Mutating a minibinder against outer membrane lipoprotein Blc

Target, outer membrane lipoprotein Blc: MRAALLGALLLLAGCAGAPPADAPRTVPAVELGRYLGTWYEIARLPNRFQDGGGRACEAVTATYSPRDDGGIGVLNRCDDAGQTREAAGRAYSVPGSGDARLRVSFFWPFYGDYWVIGLDPGYRWAVVGAPDRRYLWVLARERRLAPAEWSRAIAIARSEGFAVERLRLTRQPD

Starting binder: MEKSYRYKDVKVTKDLDSGEIRAYFVDEEDGEDDYDFEFTVDDVDEDDDDKLLKKLAKLFYENVN

Here is the predicted structure of the unmutated complex.
Amino acid sequence: MRAALLGALLLLAGCAGAPPADAPRTVPAVELGRYLGTWYEIARLPNRFQDGGGRACEAVTATYSPRDDGGIGVLNRCDDAGQTREAAGRAYSVPGSGDARLRVSFFWPFYGDYWVIGLDPGYRWAVVGAPDRRYLWVLARERRLAPAEWSRAIAIARSEGFAVERLRLTRQPD
Amino acid sequence: MEKSYRYKDVKVTKDLDSGEIRAYFVDEEDGEDDYDFEFTVDDVDEDDDDKLLKKLAKLFYENVN
């Protein structure tokens, strides 16, 4: 009798399948309709896709559009040494994430995690990262981000454990 | 417990308990997993793990070069 009660209490105490406690937090919700359209990359952590293999992506944009299947169309563009590069992909929202966690694919069947770590109340800038903190982007609706807004974005990323000192500013010519 | 396959600077692993498949870069020069870009795999319908991992590693490599 006592052993059975003890076992039941332990089961009730806690075995929810929670994500690791050290994962970065996202914003509680994203209104995806307001998130669509074109974003300029203001800064990034250097990464293999944008900076590897002799690449040097500048003038980077990400454009999000609705798809007929209810998903999100993704078009990333950059200038690499005078040549335009484009990557077309798709994303879907993780159920229960408040649309703050997306899964993005540029080639089947591989998906990367896209987590909205910070978001301006007016949707003028966003901080996007990966759960392992090896990817981080600061995005804005305009090619420039005011210093006060930059400081807010950086403070969020730093508070979530991202190596903000490694951020590289992305050139956005007029 | 996991199975893995490496093709050049790409490694693909399957966790045999959860079934989750991940792809990431490895450093070719020292063989360390220094640049761990974690991607997971959705919508795959293959029962042979060894065949699947080999196919995925080559596919990933070909698309990230």
């Amino acid at each position: 009798m006592r052993a059975a009660l003890l076992g039941a209490l332990l089961l009730l105490a806690g075995c929810a399948g929670a994500p690791p406690a050290d994962a970065p937090r996202t914003v509680p919700a994203v209104e995806l309709g307001r998130y669509l359209g074109t974003w300029y990359e203001i800064a990034r952590l250097p990464n293999r896709f944008q900076d590897g293999g002799g690449r040097a992506c500048e003038a980077v944009t990400a454009t999000y559009s609705p798809r007929d299947d209810g998903g999100i169309g993704v078009l990333n563009r950059c200038d690499d040494a005078g040549q335009t590069r484009e990557a077309a992909g798709r994303a879907y929202s993780v159920p229960g994430s408040g649309d703050a966690r997306l899964r993005v694919s540029f080639f089947w069947p591989f998906y990367g995690d896209y987590w909205v770590i910070g978001l301006d109340p007016g949707y003028r800038w966003a901080v996007v990262g990966a759960p392992d903190r090896r990817y981080l982007w600061v995005l804005a609706r305009e090619r420039r981000l005011a210093p006060a807004e930059w400081s807010r974005a950086i403070a969020i990323a730093r508070s979530e454990g991202f190596a903000v000192e490694r951020l590289r500013l992305t050139r956005q010519p007029d | 417990m996991e199975k893995s396959y490496r093709y050049k600077d790409v490694k693909v692993t399957k966790d045999l308990d959860s079934g989750e498949i991940r792809a990431y870069f490895v450093d070719e020069e020292d063989g360390e997993d220094d640049y761990d870009f974690e991607f997971t795999v959705d919508d795959v319908d293959e029962d042979d793990d060894d065949k699947l991992l080999k196919k995925l590693a080559k596919l990933f490599y070909e698309n990230v070069n």

All structures and outcomes here come from a predictive model and may not match real binding.

1. The starting binder is the first incumbent, the design to beat. Its Asp43 grazes target Trp108 and Tyr111, and its Asn63 rests on target Phe107. Does isoleucine in place of Asp43, with serine in place of Asn63, make a better, worse or equivalent binder? Equivalent, by prediction, so the incumbent stays. Ile43 finds no lasting contact and Ser63 still meets Phe107, suggesting that neither original side chain is essential.

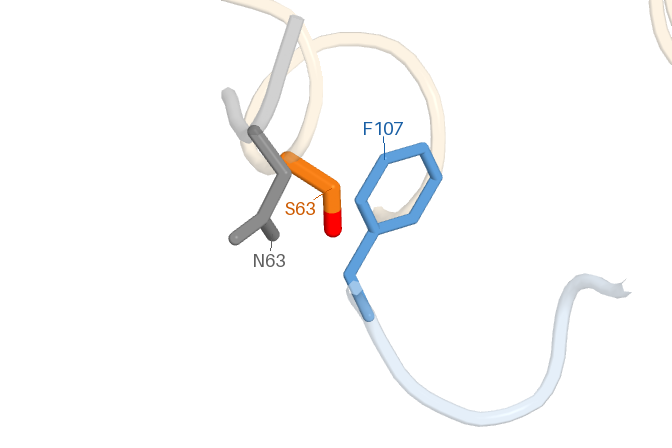
Serine in place of Asn63 beside target Phe107, with the old side chain gray, the new one orange and target residues blue. In every panel, a dashed line is a polar contact in that particular model; the text follows the consensus of the predictions, so the two can differ.

2. Binder Ala23 lies against target Phe110, while helix residues Phe60 and Asn63 meet target Phe107, with Phe60 also reaching Phe110. Do tryptophan in place of Ala23, methionine in place of Phe60 and valine in place of Asn63 help, hurt or leave binding alone? They hurt predicted binding badly. No reliable complex emerges. Tryptophan may crowd a spot suited to alanine, though the mutations cannot be judged separately.

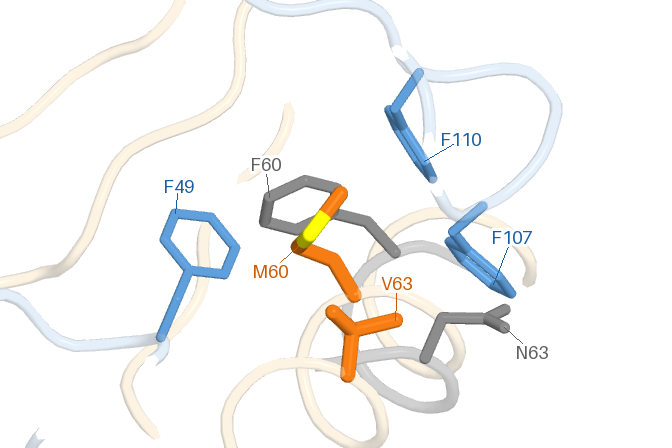
Methionine in place of Phe60 and valine in place of Asn63, with target Phe49, Phe107 and Phe110.

3. Binder Phe39 touches target Phe49 and Tyr111, Leu56 touches target Pro109 and Phe110, and Val64 touches target Phe49 and Phe107. Should we keep or cut methionine in place of Phe39, alanine in place of Leu56 and leucine in place of Val64? Cut; predicted binding worsens. The placement becomes uncertain, so contacts offer no explanation, although alanine could leave a gap beneath the helix.

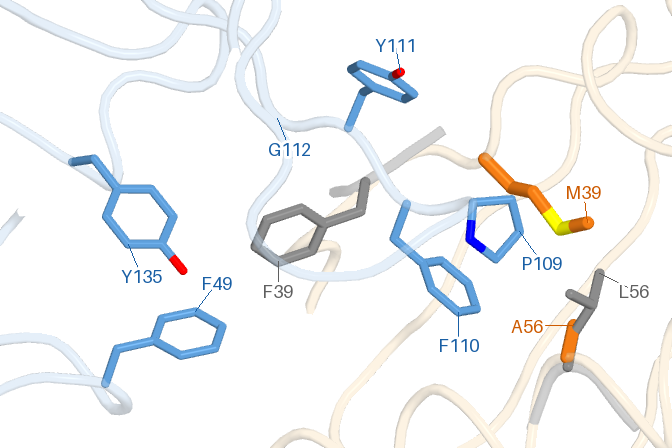
Methionine in place of Phe39 and alanine in place of Leu56, overlaid on the earlier pose near target Phe49, Pro109, Phe110 and Tyr111.

4. Binder Thr40 hydrogen-bonds to target Arg103 and pairs its backbone with target Tyr111; Phe39 and Leu56 sit as before. What happens with methionine in place of Phe39, valine in place of Thr40 and histidine in place of Leu56? Predicted binding stays put, as does the incumbent. Met39 meets Phe107, Phe110 and Tyr111, His56 preserves leucine's contacts, and Val40 keeps only the backbone bond. The Arg103 bond seems dispensable, though a new salt bridge from binder Asp34 to target Arg134 may compensate.

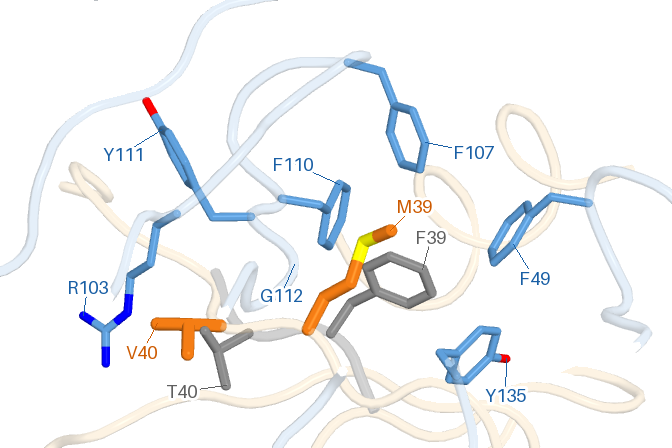
Methionine in place of Phe39 and valine in place of Thr40, with target Phe49, Arg103, Phe107, Phe110 and Tyr111.

5. Binder Val41 nestles against target Pro109 and Phe110, and Leu59 also leans on Phe110. What if we go with isoleucine in place of Val41 and glutamate in place of Leu59? Binding is predicted to weaken. Ile41 has no stable contact, and Glu59 only brushes target Trp108. A charge probably suits this nonpolar surface poorly, and the extra bulk at 41 may also matter.

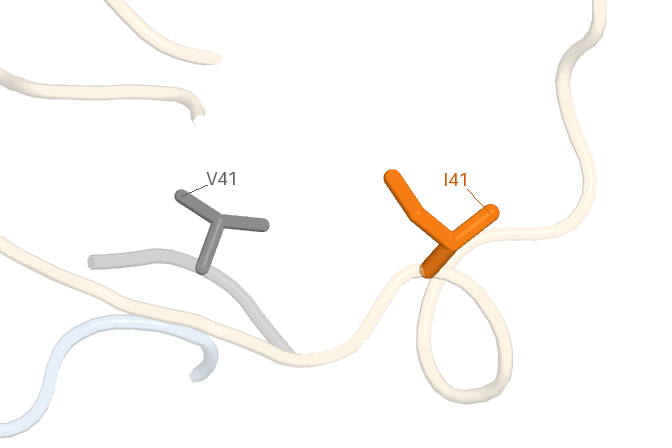
Isoleucine in place of Val41, with the old binder overlaid on the new pose and no target residue near enough to draw.

6. Binder Phe37 sits against target Phe49 and Tyr135, while Ala23 and Phe60 share target Phe110. How does binding fare with phenylalanine in place of Ala23, leucine in place of Phe37 and leucine in place of Phe60? It is impaired in the prediction. The model cannot settle on an arrangement. As in trial 2, position 23 grows while position 60 loses its ring, and either could disturb the fit around Phe110.

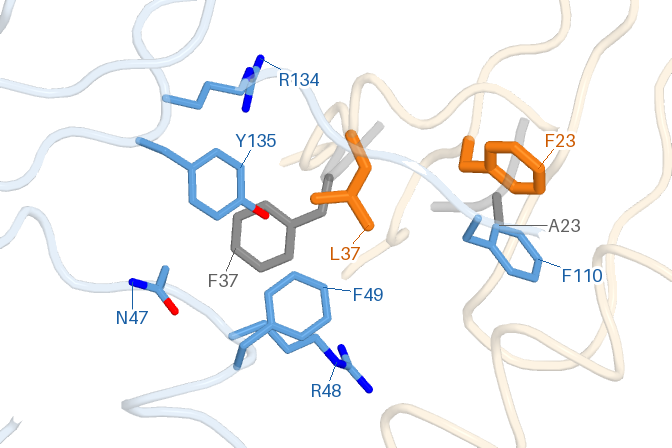
Leucine in place of Phe37 and phenylalanine in place of Ala23, with target Arg48, Phe49, Phe110 and Tyr135.

7. Binder Asp34 has a backbone hydrogen bond with target Arg134, and Phe37 and Phe60 lie against the target's aromatic rings. Do glutamate in place of Asp34, isoleucine in place of Phe37 and isoleucine in place of Phe60 give a better, worse or equivalent binder? A worse one, as modelled. Without a dependable structure the cause is unclear, but branched isoleucine may be a poor substitute for a flat ring.

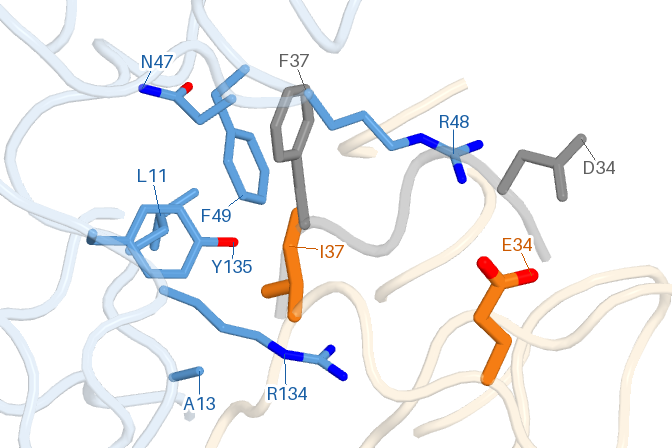
Isoleucine in place of Phe37 and glutamate in place of Asp34, with target Phe49, Arg134 and Tyr135.

8. Binder Leu56 and Phe60 together cover target Phe107, Pro109 and Phe110. Do alanine in place of Leu56 and alanine in place of Phe60 help, hurt or make no difference? They are expected to hurt. The binder has no well-defined position on the target. Alanine favors helices, but probably cannot reach far enough to bury this loop.

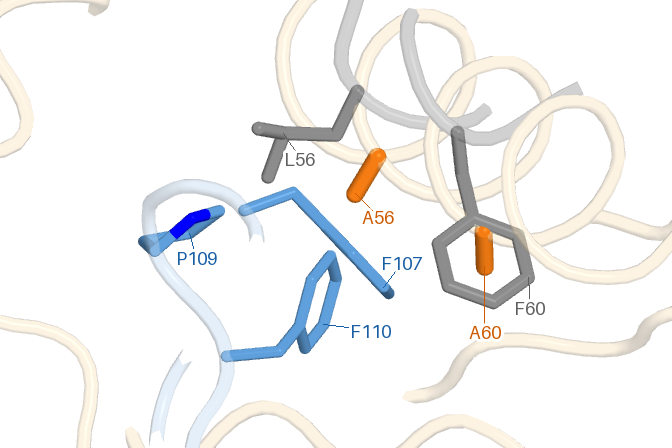
Alanine in place of both Phe60 and Leu56, with target Phe107, Pro109 and Phe110.

9. Binder Phe37 contacts target Phe49 and Tyr135. Loop residue Asp42 has a salt bridge to target Arg103, a hydrogen bond to Tyr92, a backbone bond to Pro109 and a contact with Tyr111. Should we keep or cut arginine in place of Phe37 and leucine in place of Asp42? Keep; predicted binding improves greatly, and this becomes the incumbent. Arg37 makes no consistent contact, and binder Thr40 loses its Arg103 bond. Leu42 retains the backbone bond and lies against Tyr92 and Tyr111. Covering these rings with a nonpolar group may outweigh the lost polar bonds, though neither mutation is tested alone.

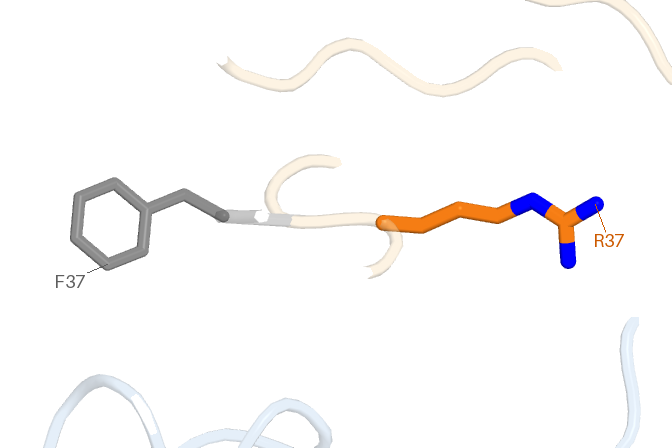
Arginine in place of Phe37, with the old binder overlaid on the new pose and no target residue close enough to show.

10. In the new incumbent, Arg37 has no regular partner, Glu38 grazes target Tyr111 and Asp132, and Phe39 meets target Phe49, Phe110, Tyr111 and Gly112. What follows from phenylalanine in place of Arg37, alanine in place of Glu38 and methionine in place of Phe39? Predicted binding increases, and all three carry forward into the next incumbent. Phe37 only skims target Asp132 and Tyr135, Ala38 meets Phe49, and Met39 fits among Phe49, Phe107, Phe110 and Tyr111, while binder Leu42 leaves target Tyr92. Methionine's flexibility and the removal of an acid near Asp132 may both contribute.

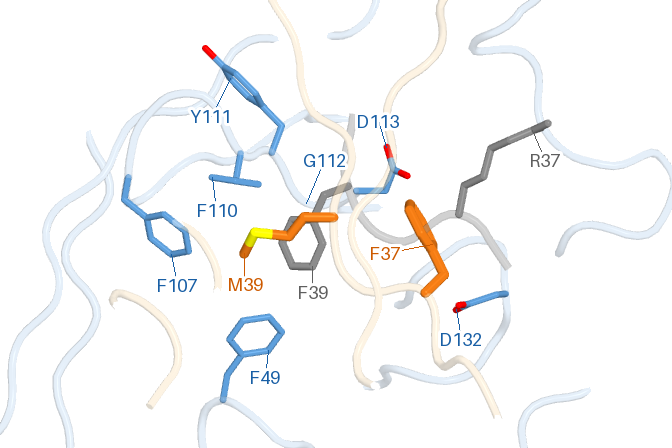
Methionine in place of Phe39 and phenylalanine in place of Arg37, with target Phe49, Phe107, Phe110, Tyr111 and Asp132.

11. Binder Ala38 touches target Phe49, Met39 occupies that aromatic cluster, and Leu42 lies on target Tyr111. What if we go with isoleucine in place of Ala38, alanine in place of Met39 and alanine in place of Leu42? Modelled binding gets weaker. Ile38 adds target Tyr135, and Ala42 keeps Tyr111 and the backbone bond to Pro109, but Ala39 reaches only Phe110. Emptying the cluster is a likely cause, though not an isolated one.

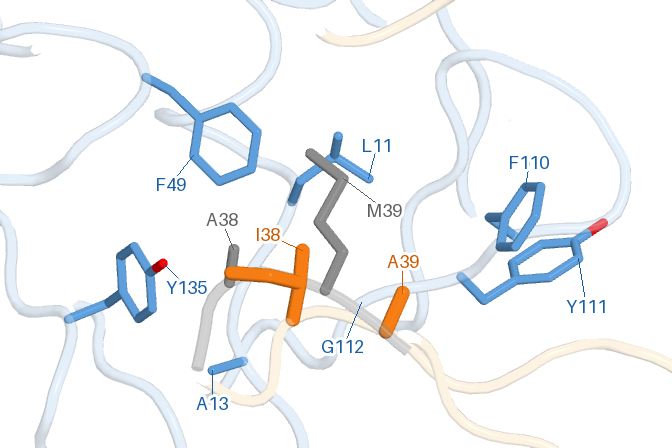
Alanine in place of Met39 and isoleucine in place of Ala38, with target Phe49, Phe110, Tyr111 and Tyr135.

12. Binder Asp9 forms a salt bridge with target Arg48, and Val64 touches target Phe107. What is the outcome of asparagine in place of Asp9 and phenylalanine in place of Val64? Impaired binding is predicted. Asn9 hardly meets Arg48. Phe64 spans target Phe49, Phe107 and Phe110, but binder Met39 loses Phe49 and Phe107, and binder Asp36 switches from target Arg134 to Arg48. The new ring may displace methionine, and the lost charge may add to the cost.

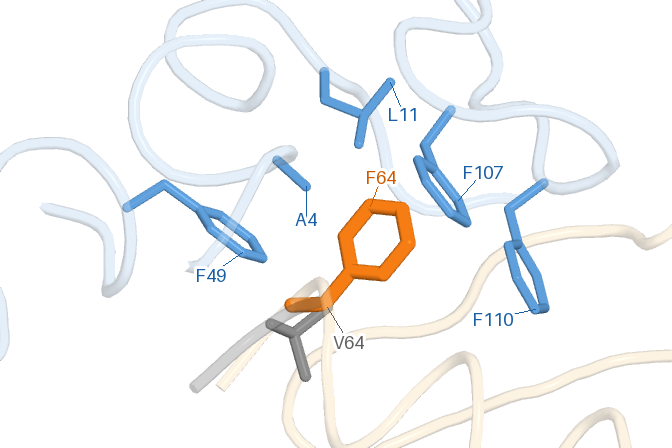
Phenylalanine in place of Val64, with the old binder overlaid on the new pose near target Phe49, Phe107 and Phe110.

13. Binder Met39 and Phe60 both press on target Phe107 and Phe110. Do tryptophan in place of Met39 and isoleucine in place of Phe60 yield a better, worse or equivalent binder? A far worse one, by prediction. No trustworthy complex forms. Tryptophan may overfill a space that accepts methionine or phenylalanine, and losing the ring at 60 may compound that.

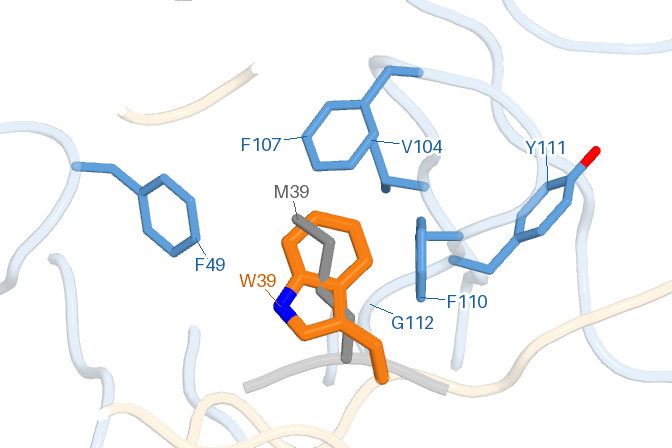
Tryptophan in place of Met39, with target Phe49, Phe107, Phe110 and Tyr111.

14. Binder Phe37 lightly touches target Asp132 and Tyr135, and Phe60 covers target Phe107 and Phe110. Do arginine in place of Phe37 and asparagine in place of Phe60 help, hurt or change nothing? They hurt predicted binding severely. Arg37 reaches target Phe49, Gly112 and Tyr135, but Asn60 keeps only Phe110, and binder Met39 loses Phe49 and Phe107. Since Arg37 was part of the gain in trial 9, the small, polar asparagine is the likelier cause.

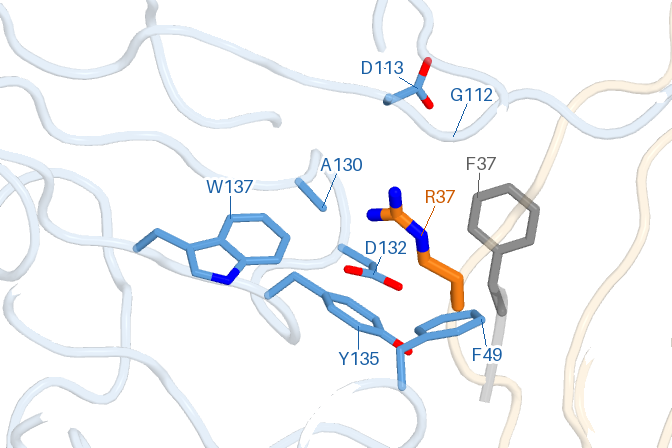
Arginine in place of Phe37, with target Phe49, Gly112, Asp132 and Tyr135.

15. Binder Phe25 rests on target Arg48 and Phe49, Leu42 bonds through its backbone to target Pro109, and Leu59 meets target Phe110. Should we keep or cut methionine in place of Phe25, proline in place of Leu42 and lysine in place of Leu59? Cut; computed binding worsens sharply. The binder shifts, Met25 only grazes Arg48, and Lys59 gains a bond to the backbone of target Trp108. Pro42 touches target Tyr111 but loses the Pro109 bond, plausibly because proline has no amide hydrogen to donate.

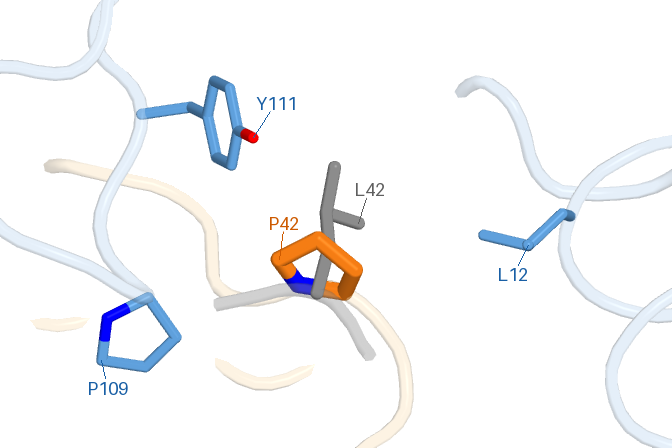
Proline in place of Leu42, with the old binder overlaid on the new pose near target Pro109 and Tyr111.

16. Binder Phe25 and Met39 share target Phe49, with Phe25 also on target Arg48. What happens with leucine in place of Phe25 and glutamate in place of Met39? Predicted binding decreases. The binder moves and neither new residue reaches Phe49. Leu25 keeps Arg48, Glu39 lies against target Phe110, Tyr111 and Gly112, and binder Phe60 loses target Phe107. Burying a charge among aromatic rings is probably costly.

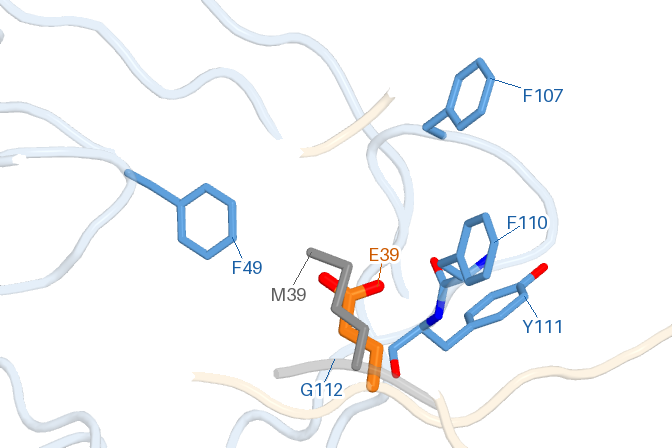
Glutamate in place of Met39, with target Phe49, Phe107, Phe110 and Tyr111.

The best design is the incumbent from trial 10, which carries Ala38, Met39 and Leu42. It is predicted to bind far better than the start, with a confidently modelled interface.

Final binder: MEKSYRYKDVKVTKDLDSGEIRAYFVDEEDGEDDYDFAMTVLDVDEDDDDKLLKKLAKLFYENVN

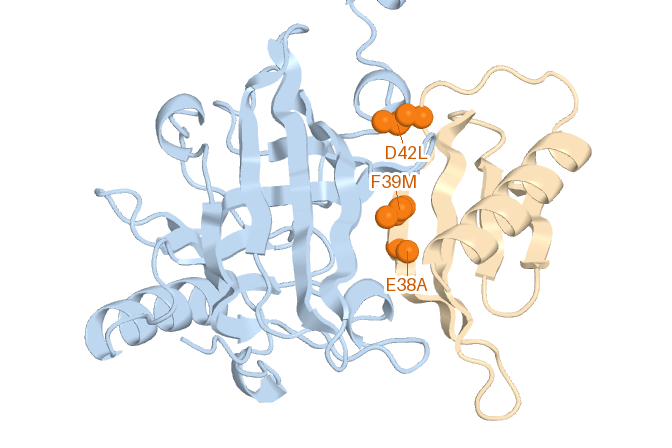
The final complex, with the target pale blue, the binder pale orange and side chains that differ from the start as orange spheres.

What does Blc want from a binder? The predictions favor nonpolar cover for target Phe49 and the stretch from Phe107 to Tyr111, held by backbone bonds from binder positions 40 and 42. On the binder's strand and following loop, they favor alanine at 38, flexible methionine at 39, valine at 41 and leucine at 42. On its helix they favor a sizeable residue at 56, leucine at 59, valine at 64 and phenylalanine at 60, which is replaced only in variants that fare worse. The best design also keeps Ala23 small, Phe25 on target Phe49, and Asp9 and Asp36 paired with target Arg48 and Arg134. Binder positions 37, 43 and 63 appear more forgiving.

The predictions disfavor large rings at binder positions 23 and 64, alanine at 56, charges at 59, proline at 42, and alanine, tryptophan or glutamate at 39. Every trial combines mutations, so each single-position preference remains an inference.